# Antibody Fv variants against a muconolactone isomerase domain protein

Target, a muconolactone isomerase domain-containing protein from Alphaproteobacteria: MQFFALLVRNTEKFTDADFAPLLPGEAEQRRTLYAEGAVRQVWNRGDIPGSGMMFEAGSDADVRSHLATLPLVKAGMMDIAAVVPLQPYPGFGPKR

Starting Fv, heavy chain (HC) and light chain (LC): VH: QVQLQESGPGLVKPSETLSLTCTVSGFSVSLPFWHWVRQAPGKGLEWLGVILVKGRTTYNTPFTSRLTISVDTSKNQFSLKLSSVTAADTAVYYCARIDDAFNTHWGQGTLVTVSS VL: EIVLTQSPDFQSVTPKEKVTITCRASQRVHRQLHWYQQKPDQSPKLLIKHASTLESGIPSRFSGSGSGTDFTLTINSLEAEDAATYYCQQDVGVKLTFGQGTKLEIK

Structure prediction before any mutation:
């Protein structure tokens, strides 16, 4: 089952200097989630500092558990704004 | 070379505050992921809490009302205070760094006995 | 809270034997499961991180397997020096938990 997760960086409380030491580990953990098939796509947000992430998971709780492994989430430097379950769009299916 | 060293009183009276300091060398204590873990005699390991960036802390649930973890960047130390202790708080106390890539560094541990 | 339950609590073993220790999590921990060895009067020593990655300097007779909720530490040919207590530990989120421990003794 697919889920879309929206994440927000806490740039009001933390500076670029605060984020910098954790960015290599953040990238490595995101790579691990991708290699394991939990995350299918990752985007940088164009509206505010943060990420969009497409998950393949069994439940909302499973997605949130994966997100909890991210260094920035652990450090309280990135918040989970939404986890949205998705279903296939039926309009592209065969015509009758 | 990273080294962590616990220090503090080995004997604390019931109802008082247990206070320990971990002296860090080889890393700056301003980095996140500094943990306290304890082990009662003959028992297993019990995680107490962690201090993160800018003094953010997370504590194990049973300790949230009694535990304070803090950092002193000028001395490159982080510390533990556990209030209102009883004999059940007698343990070997370890400081540790367990970072986001799971690189681990442990102190040698210090025994604290809670007794009259 | 994520509870880790190890089995067995205690095992008396003969050198050269294969030893298996299990760790079961009360909820999914993915690959965020690690194994430590602790000898008397010593700090815990990391053996395996992320379920199956052997830590540098640890003998190849140690291995780990599993994912999700069920994990195994294996010692393929026990040496006398392997007598110790073994702990599993999870770090899915910021709060860590340890298993209750498994004590191995030499017969």
């Amino acid at each position: 089952m697919q889920f879309f997760a929206l994440l927000v960086r806490n740039t009001e409380k933390f500076t670029d200097a605060d984020f910098a030491p954790l960015l290599p580990g953040e990238a490595e953990q995101r790579r691990t989630l991708y290699a394991e098939g939990a995350v299918r796509q990752v985007w940088n947000r164009g509206d505010i500092p943060g990420s969009g992430m497409m998950f393949e998971a069994g439940s909302d709780a499973d997605v949130r558990s994966h997100l909890a492994t991210l260094p920035l989430v652990k450090a309280g430097m990135m918040d989970i704004a939404a986890v949205v379950p998705l279903q296939p769009y039926p309009g592209f299916g065969p015509k009758r | 070379q990273v080294q962590l060293q616990e220090s503090g009183p080995g004997l604390v009276k019931p109802s008082e505050t247990l206070s320990l300091t971990c002296t860090v060398s080889g890393f700056s204590v301003s980095l996140p992921f500094w943990h306290w873990v304890r082990q009662a005699p003959g028992k297993g390991l019990e995680w107490l809490g962690v201090i993160l960036v800018k003094g953010r802390t997370t504590y194990n649930t049973p300790f949230t009302s009694r535990l304070t973890i803090s950092v002193d960047t000028s001395k490159n130390q982080f510390s533990l205070k556990l209030s209102s202790v009883t004999a059940a708080d007698t343990a070997v106390y370890y400081c540790a760094r367990i970072d986001d890539a799971f690189n681990t560094h442990w102190g040698q541990g210090t025994l604290v006995t809670v007794s009259s | 809270e994520i509870v880790l339950t190890q089995s067995p609590d205690f095992q008396s073993v003969t050198p050269k034997e294969k030893v298996t220790i299990t760790c079961r999590a009360s909820q999914r921990v993915h690959r965020q499961l690690h194994w430590y060895q602790q000898k008397p009067d010593q700090s815990p020593k990391l053996l395996i991180k992320h379920a199956s990655t052997l830590e540098s300097g640890i003998p190849s007779r140690f291995s780990g397997s599993g994912s999700g909720t069920d994990f195994t530490l294996t010692i393929n040919s026990l040496e006398a020096e392997d007598a110790a207590t073994y702990y599993c530990q999870q770090d899915v989120g910021v709060k860590l938990t340890f298993g209750q421990g498994t004590k191995l003794e030499i017969k």

The site is mostly helical. The HC meets target Asp18, Pro21, Leu22, Pro71 and Ala75, along with loop residues Lys13 and Phe14. The LC covers target Glu36 and a stretch from Asp62 to Lys74. Numbering is sequential along each chain.

Structures and binding effects are computed, not measured: each outcome reflects a structure prediction model's assessment of the interface. Every variant is built on and compared with the reference, the best design so far, initially the starting Fv.

## HC K54W

HC Lys54, in CDR-H2, forms a salt bridge with target Asp18, hydrogen-bonds to the Lys13 backbone and lies against Phe14 and Asp18. With tryptophan here, the variant is predicted to bind far worse, and the reference stands. No reliable pose emerges. Losing the positive charge beside Asp18 is a likely cause.

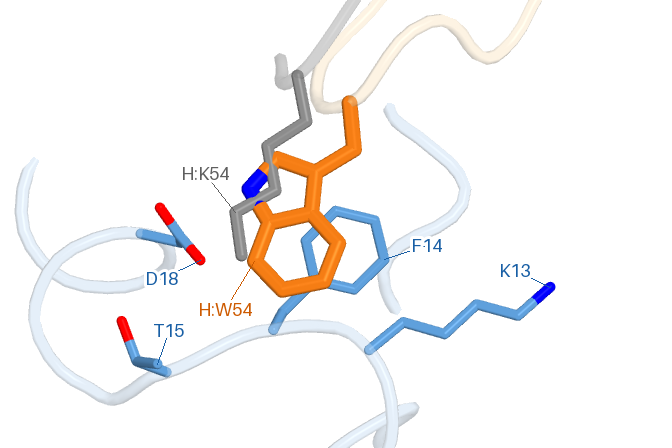
HC K54W, old side chain in gray and new in orange, with target Lys13, Phe14, Thr15 and Asp18 in blue. These views use one predicted model apiece and draw its polar contacts as dashes; the discussion ignores those that don't recur across predictions.

## LC H30K

Lysine replaces LC His30, a CDR-L1 residue that hydrogen-bonds to target Ser65 and rests against Ser65 and His66. The variant comes out far behind in the prediction and is dropped. Its placement is uncertain, but a flexible lysine probably cannot reproduce the ring's combination of compact packing and directional bonding.

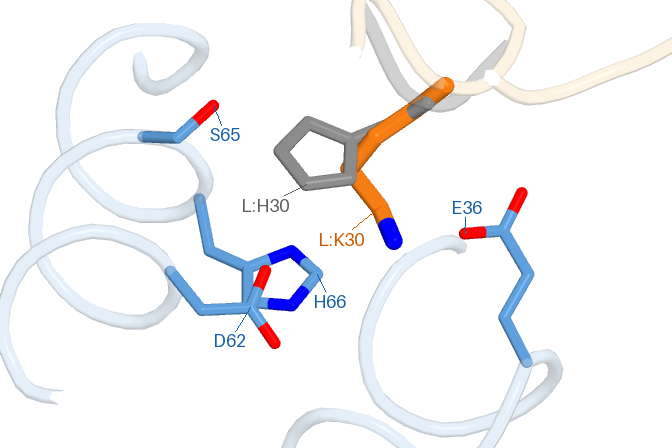
LC H30K with target Glu36, Asp62, Ser65 and His66.

## LC R28Y

LC Arg28, also in CDR-L1, makes a salt bridge with target Asp62. The tyrosine variant underperforms heavily in silico, so arginine stays. The model cannot place this Fv with confidence, plausibly because a neutral ring leaves Asp62 without its charged partner.

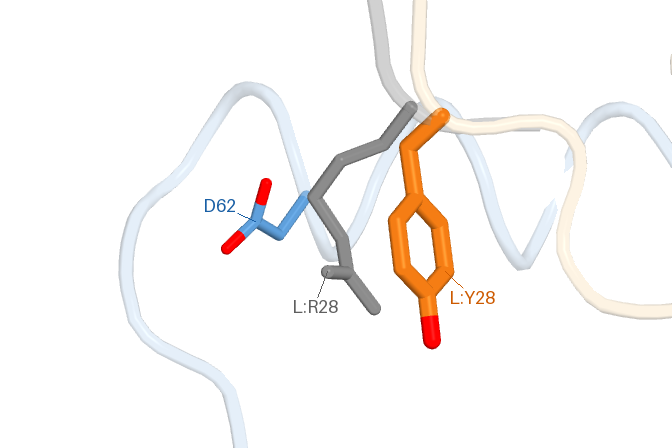
LC R28Y with target Asp62.

## HC A101G

This substitution removes the methyl group of HC Ala101, a CDR-H3 residue with no consistent target contact. Predicted binding is worse, and the reference is unchanged. There is no dependable pose and no lost contact to explain the result, though glycine may make the loop too flexible.

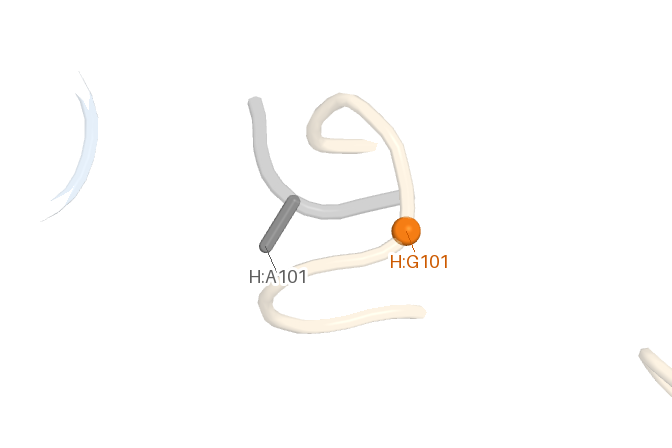
HC A101G, with no target residue near enough to draw.

## HC R56F

HC Arg56 in CDR-H2 hydrogen-bonds to the backbone of target Ala75. Phenylalanine puts the variant far behind in the prediction and is not kept. The binding geometry is unresolved. A phenyl ring has no hydrogen-bond donor, so the link to Ala75 is presumably lost.

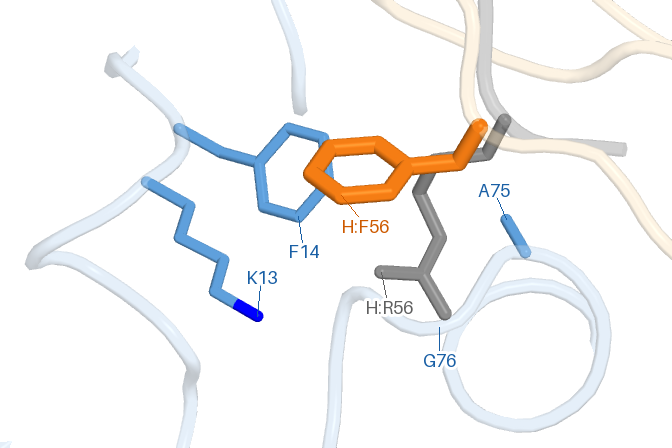
HC R56F with target Lys13, Phe14, Ala75 and Gly76.

## HC D100Q

HC Asp100 in CDR-H3, which sits against target Pro71, becomes the longer, neutral glutamine. This variant underperforms in silico, and aspartate remains. Without a trustworthy pose, it is unclear whether the added length or the missing charge is responsible.

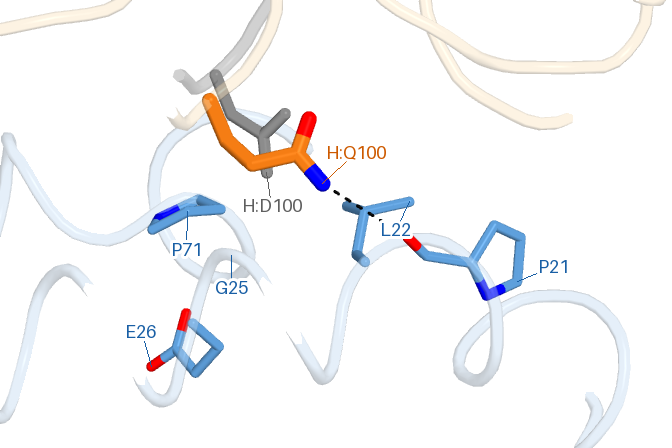
HC D100Q with target Pro21, Leu22, Gly25, Glu26 and Pro71.

## HC L31N

HC Leu31 in CDR-H1 leans on target Pro21. With asparagine, similar in size but polar, the Fv is predicted to bind worse, so leucine stays. No clear pose results. An amide is probably a poorer partner for the nonpolar proline ring.

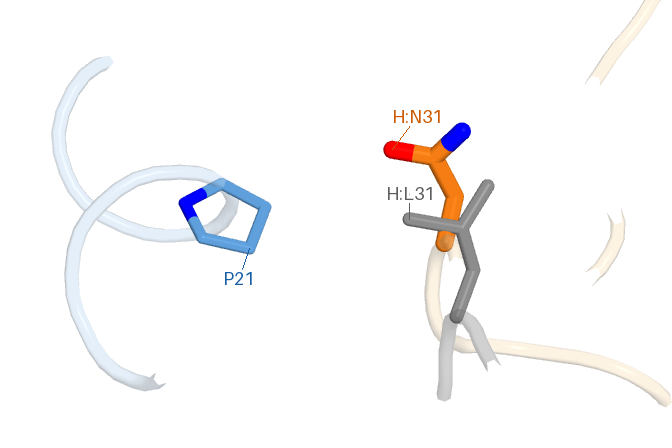
HC L31N with target Pro21.

## HC K54S

Serine shortens HC Lys54, which reaches target Lys13, Phe14 and Asp18. The variant falls far behind in the prediction and is set aside. Its pose is again uncertain. Since a large and a small neutral residue both fare badly, the position likely depends on lysine's charge and reach.

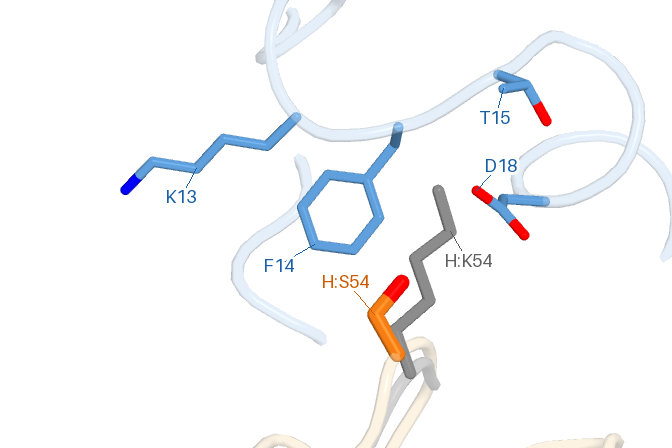
HC K54S with target Lys13, Phe14, Thr15 and Asp18.

## LC V92T

LC Val92 in CDR-L3 contacts target Ser65 and shares a backbone-to-backbone hydrogen bond with Thr69. Threonine swaps one methyl for a hydroxyl. The variant is about level with the reference in silico and is not adopted. The backbone bond persists while the Ser65 packing disappears, suggesting that this packing contributes little.

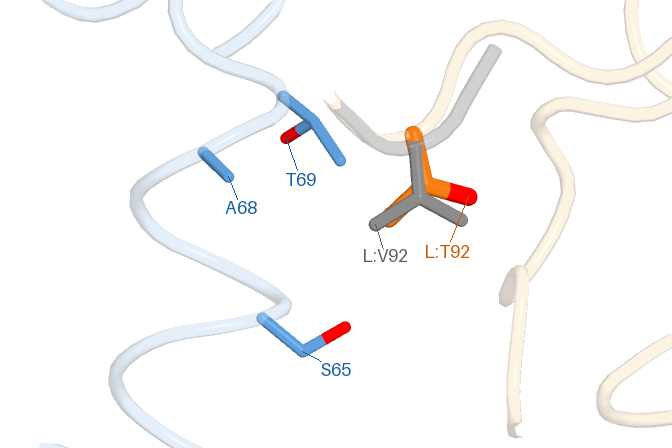
LC V92T with target Ser65, Ala68 and Thr69.

## LC G93A

Alanine adds a methyl to LC Gly93, a CDR-L3 residue that only grazes target Ala68 and Lys74. The variant is predicted to bind far worse, so glycine stays. The model settles on no convincing pose, and such slight original contacts do not explain so large an effect.

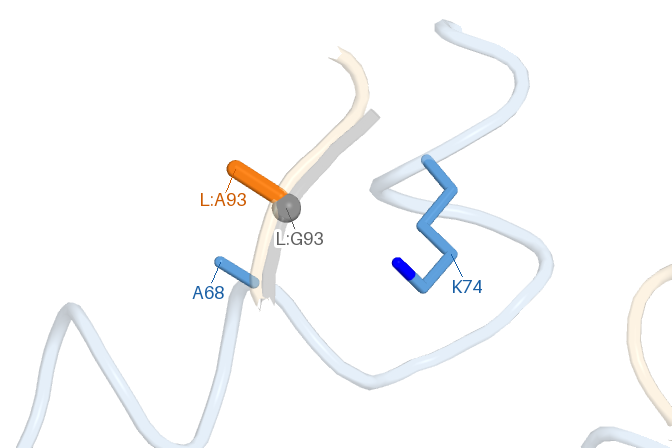
LC G93A with target Ala68 and Lys74.

## LC V92S

LC Val92, lying against target Ser65 and backbone-bonded to Thr69, becomes serine. The variant comes out ahead in the prediction and is the new reference. LC Ser92 only brushes target Ser65, Ala68, Thr69 and Lys74, so added contacts do not explain the gain. Valine and threonine both branch next to the backbone, and a small unbranched residue may let the loop settle more easily.

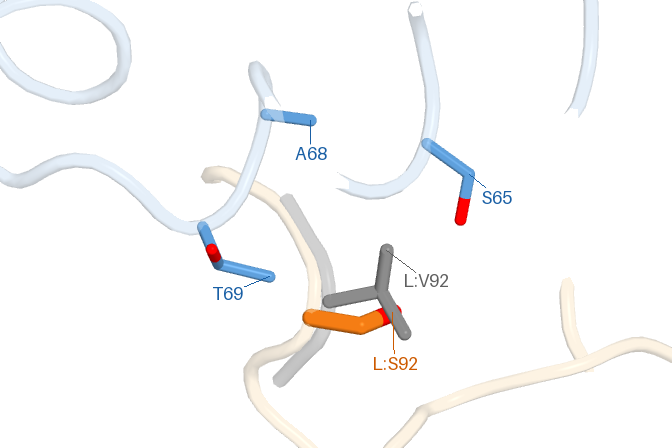
LC V92S with target Ser65, Ala68 and Thr69.

## HC F33W

Tryptophan enlarges HC Phe33, a CDR-H1 residue that touches target Leu22. The variant outperforms the reference by a wide margin in silico, and the substitution is carried forward with LC V92S.

HC Trp33 keeps the Leu22 contact and also reaches target Pro71 and Lys74. The broader indole probably suits the nonpolar surface offered by leucine, proline and the lysine's carbon chain, bridging two segments of the target. Two contacts seen in the starting Fv also return: HC Lys54 packs against target Asp18, and HC Arg56 hydrogen-bonds to the target Ala75 backbone.

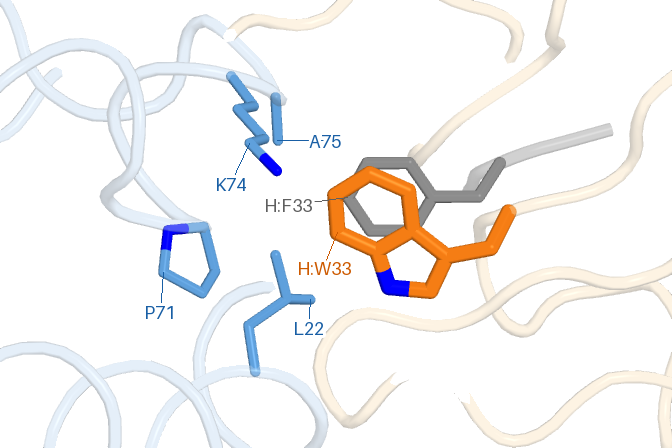
HC F33W with target Leu22, Pro71, Lys74 and Ala75.

## LC G93Y

LC Gly93, still in light contact with target Ala68 and Lys74, becomes tyrosine. The variant underperforms in silico and is dropped. Tyrosine merely skims the same two residues, so its bulk may burden the loop without adding useful packing.

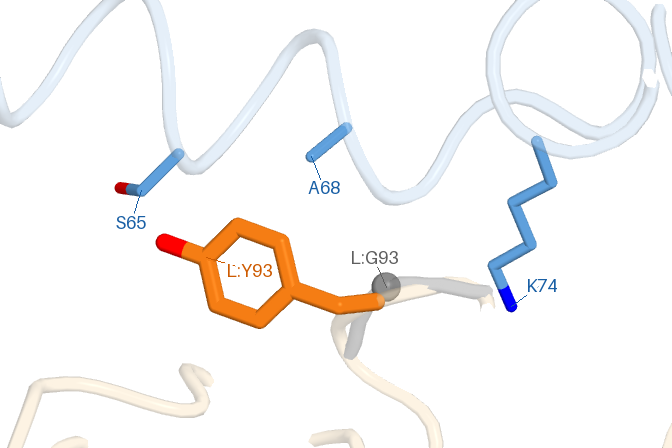
LC G93Y with target Ser65, Ala68 and Lys74.

## LC G93T

Threonine takes the place of LC Gly93 beside target Ala68 and Lys74. Predicted binding is about the same, and the reference keeps glycine. Both contacts remain marginal. This argues against a strict need for glycine or a simple size rule. Alanine's large penalty arises without LC Ser92 and HC Trp33, so the background may matter.

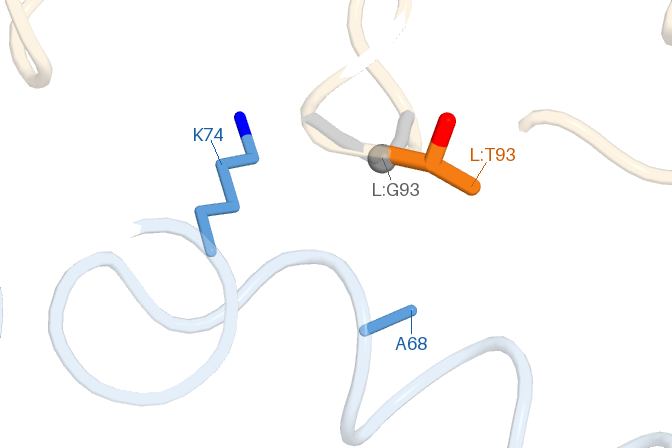
LC G93T with target Ala68 and Lys74.

## HC A101L

Leucine extends HC Ala101, which has no lasting contact with the target. This variant is predicted to bind better and becomes the reference. HC Leu101 lies against target Gly25 and Glu28. Glycine leaves an open patch on a helix, and leucine likely covers it where alanine and glycine are too short. Elsewhere, LC Arg31 gains a hydrogen bond to target Gln29 and loses its salt bridge with Glu36.

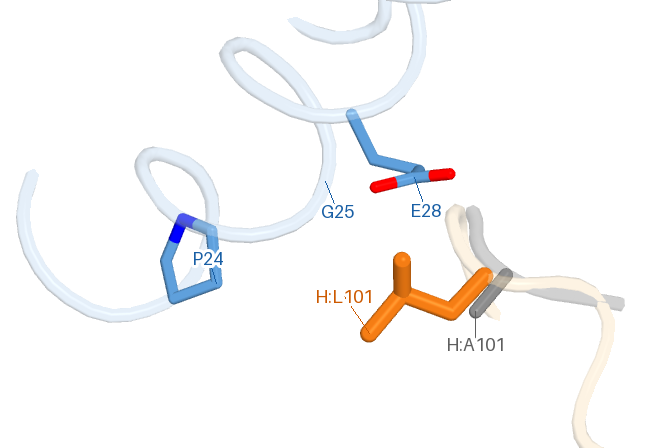
HC A101L with target Pro24, Gly25 and Glu28.

## The resulting design

The best design overall carries LC V92S, HC F33W and HC A101L: VH: QVQLQESGPGLVKPSETLSLTCTVSGFSVSLPWWHWVRQAPGKGLEWLGVILVKGRTTYNTPFTSRLTISVDTSKNQFSLKLSSVTAADTAVYYCARIDDLFNTHWGQGTLVTVSS VL: EIVLTQSPDFQSVTPKEKVTITCRASQRVHRQLHWYQQKPDQSPKLLIKHASTLESGIPSRFSGSGSGTDFTLTINSLEAEDAATYYCQQDSGVKLTFGQGTKLEIK

It is predicted to bind far better than the starting Fv, and its interface is modelled with confidence.

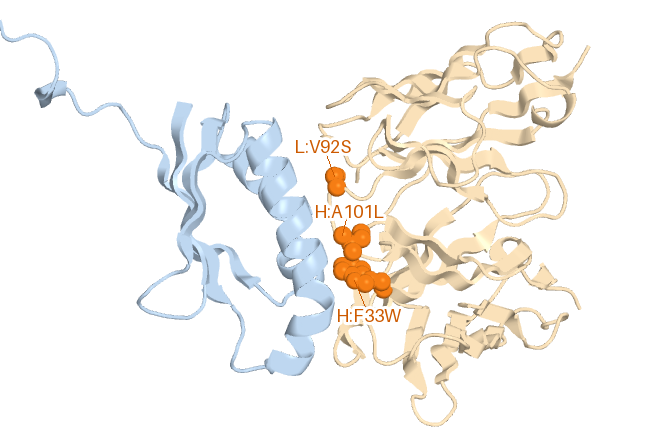
The whole final complex, target in pale blue and binder in pale orange, with side chains that differ from the start as orange spheres.

## What this target wants from a binder

The predictions favor nonpolar side chains that reach the target's helices: tryptophan at HC 33 across Leu22, Pro71 and Lys74, leucine at HC 101 over Gly25 and Glu28, and leucine at HC 31 on Pro21. At HC 100, beside target Pro71, they prefer aspartate to glutamine.

They also favor specific polar partners. HC Lys54 and LC Arg28 supply positive charges for target Asp18 and Asp62, while HC Arg56 and LC His30 hydrogen-bond to target Ala75 and Ser65. LC Asp91 pairs with target Lys74, although no variant tests it. In the same loop, serine is preferred at LC 92, whose backbone bonds to target Thr69 in the final model, and glycine or threonine serves at LC 93.

The predictions argue against neutral replacements for HC Lys54, HC Arg56 or LC Arg28, and against lysine at LC 30, asparagine at HC 31, glycine at HC 101, and alanine or tyrosine at LC 93. Added bulk is favored where it reaches more target surface without giving up a polar side chain.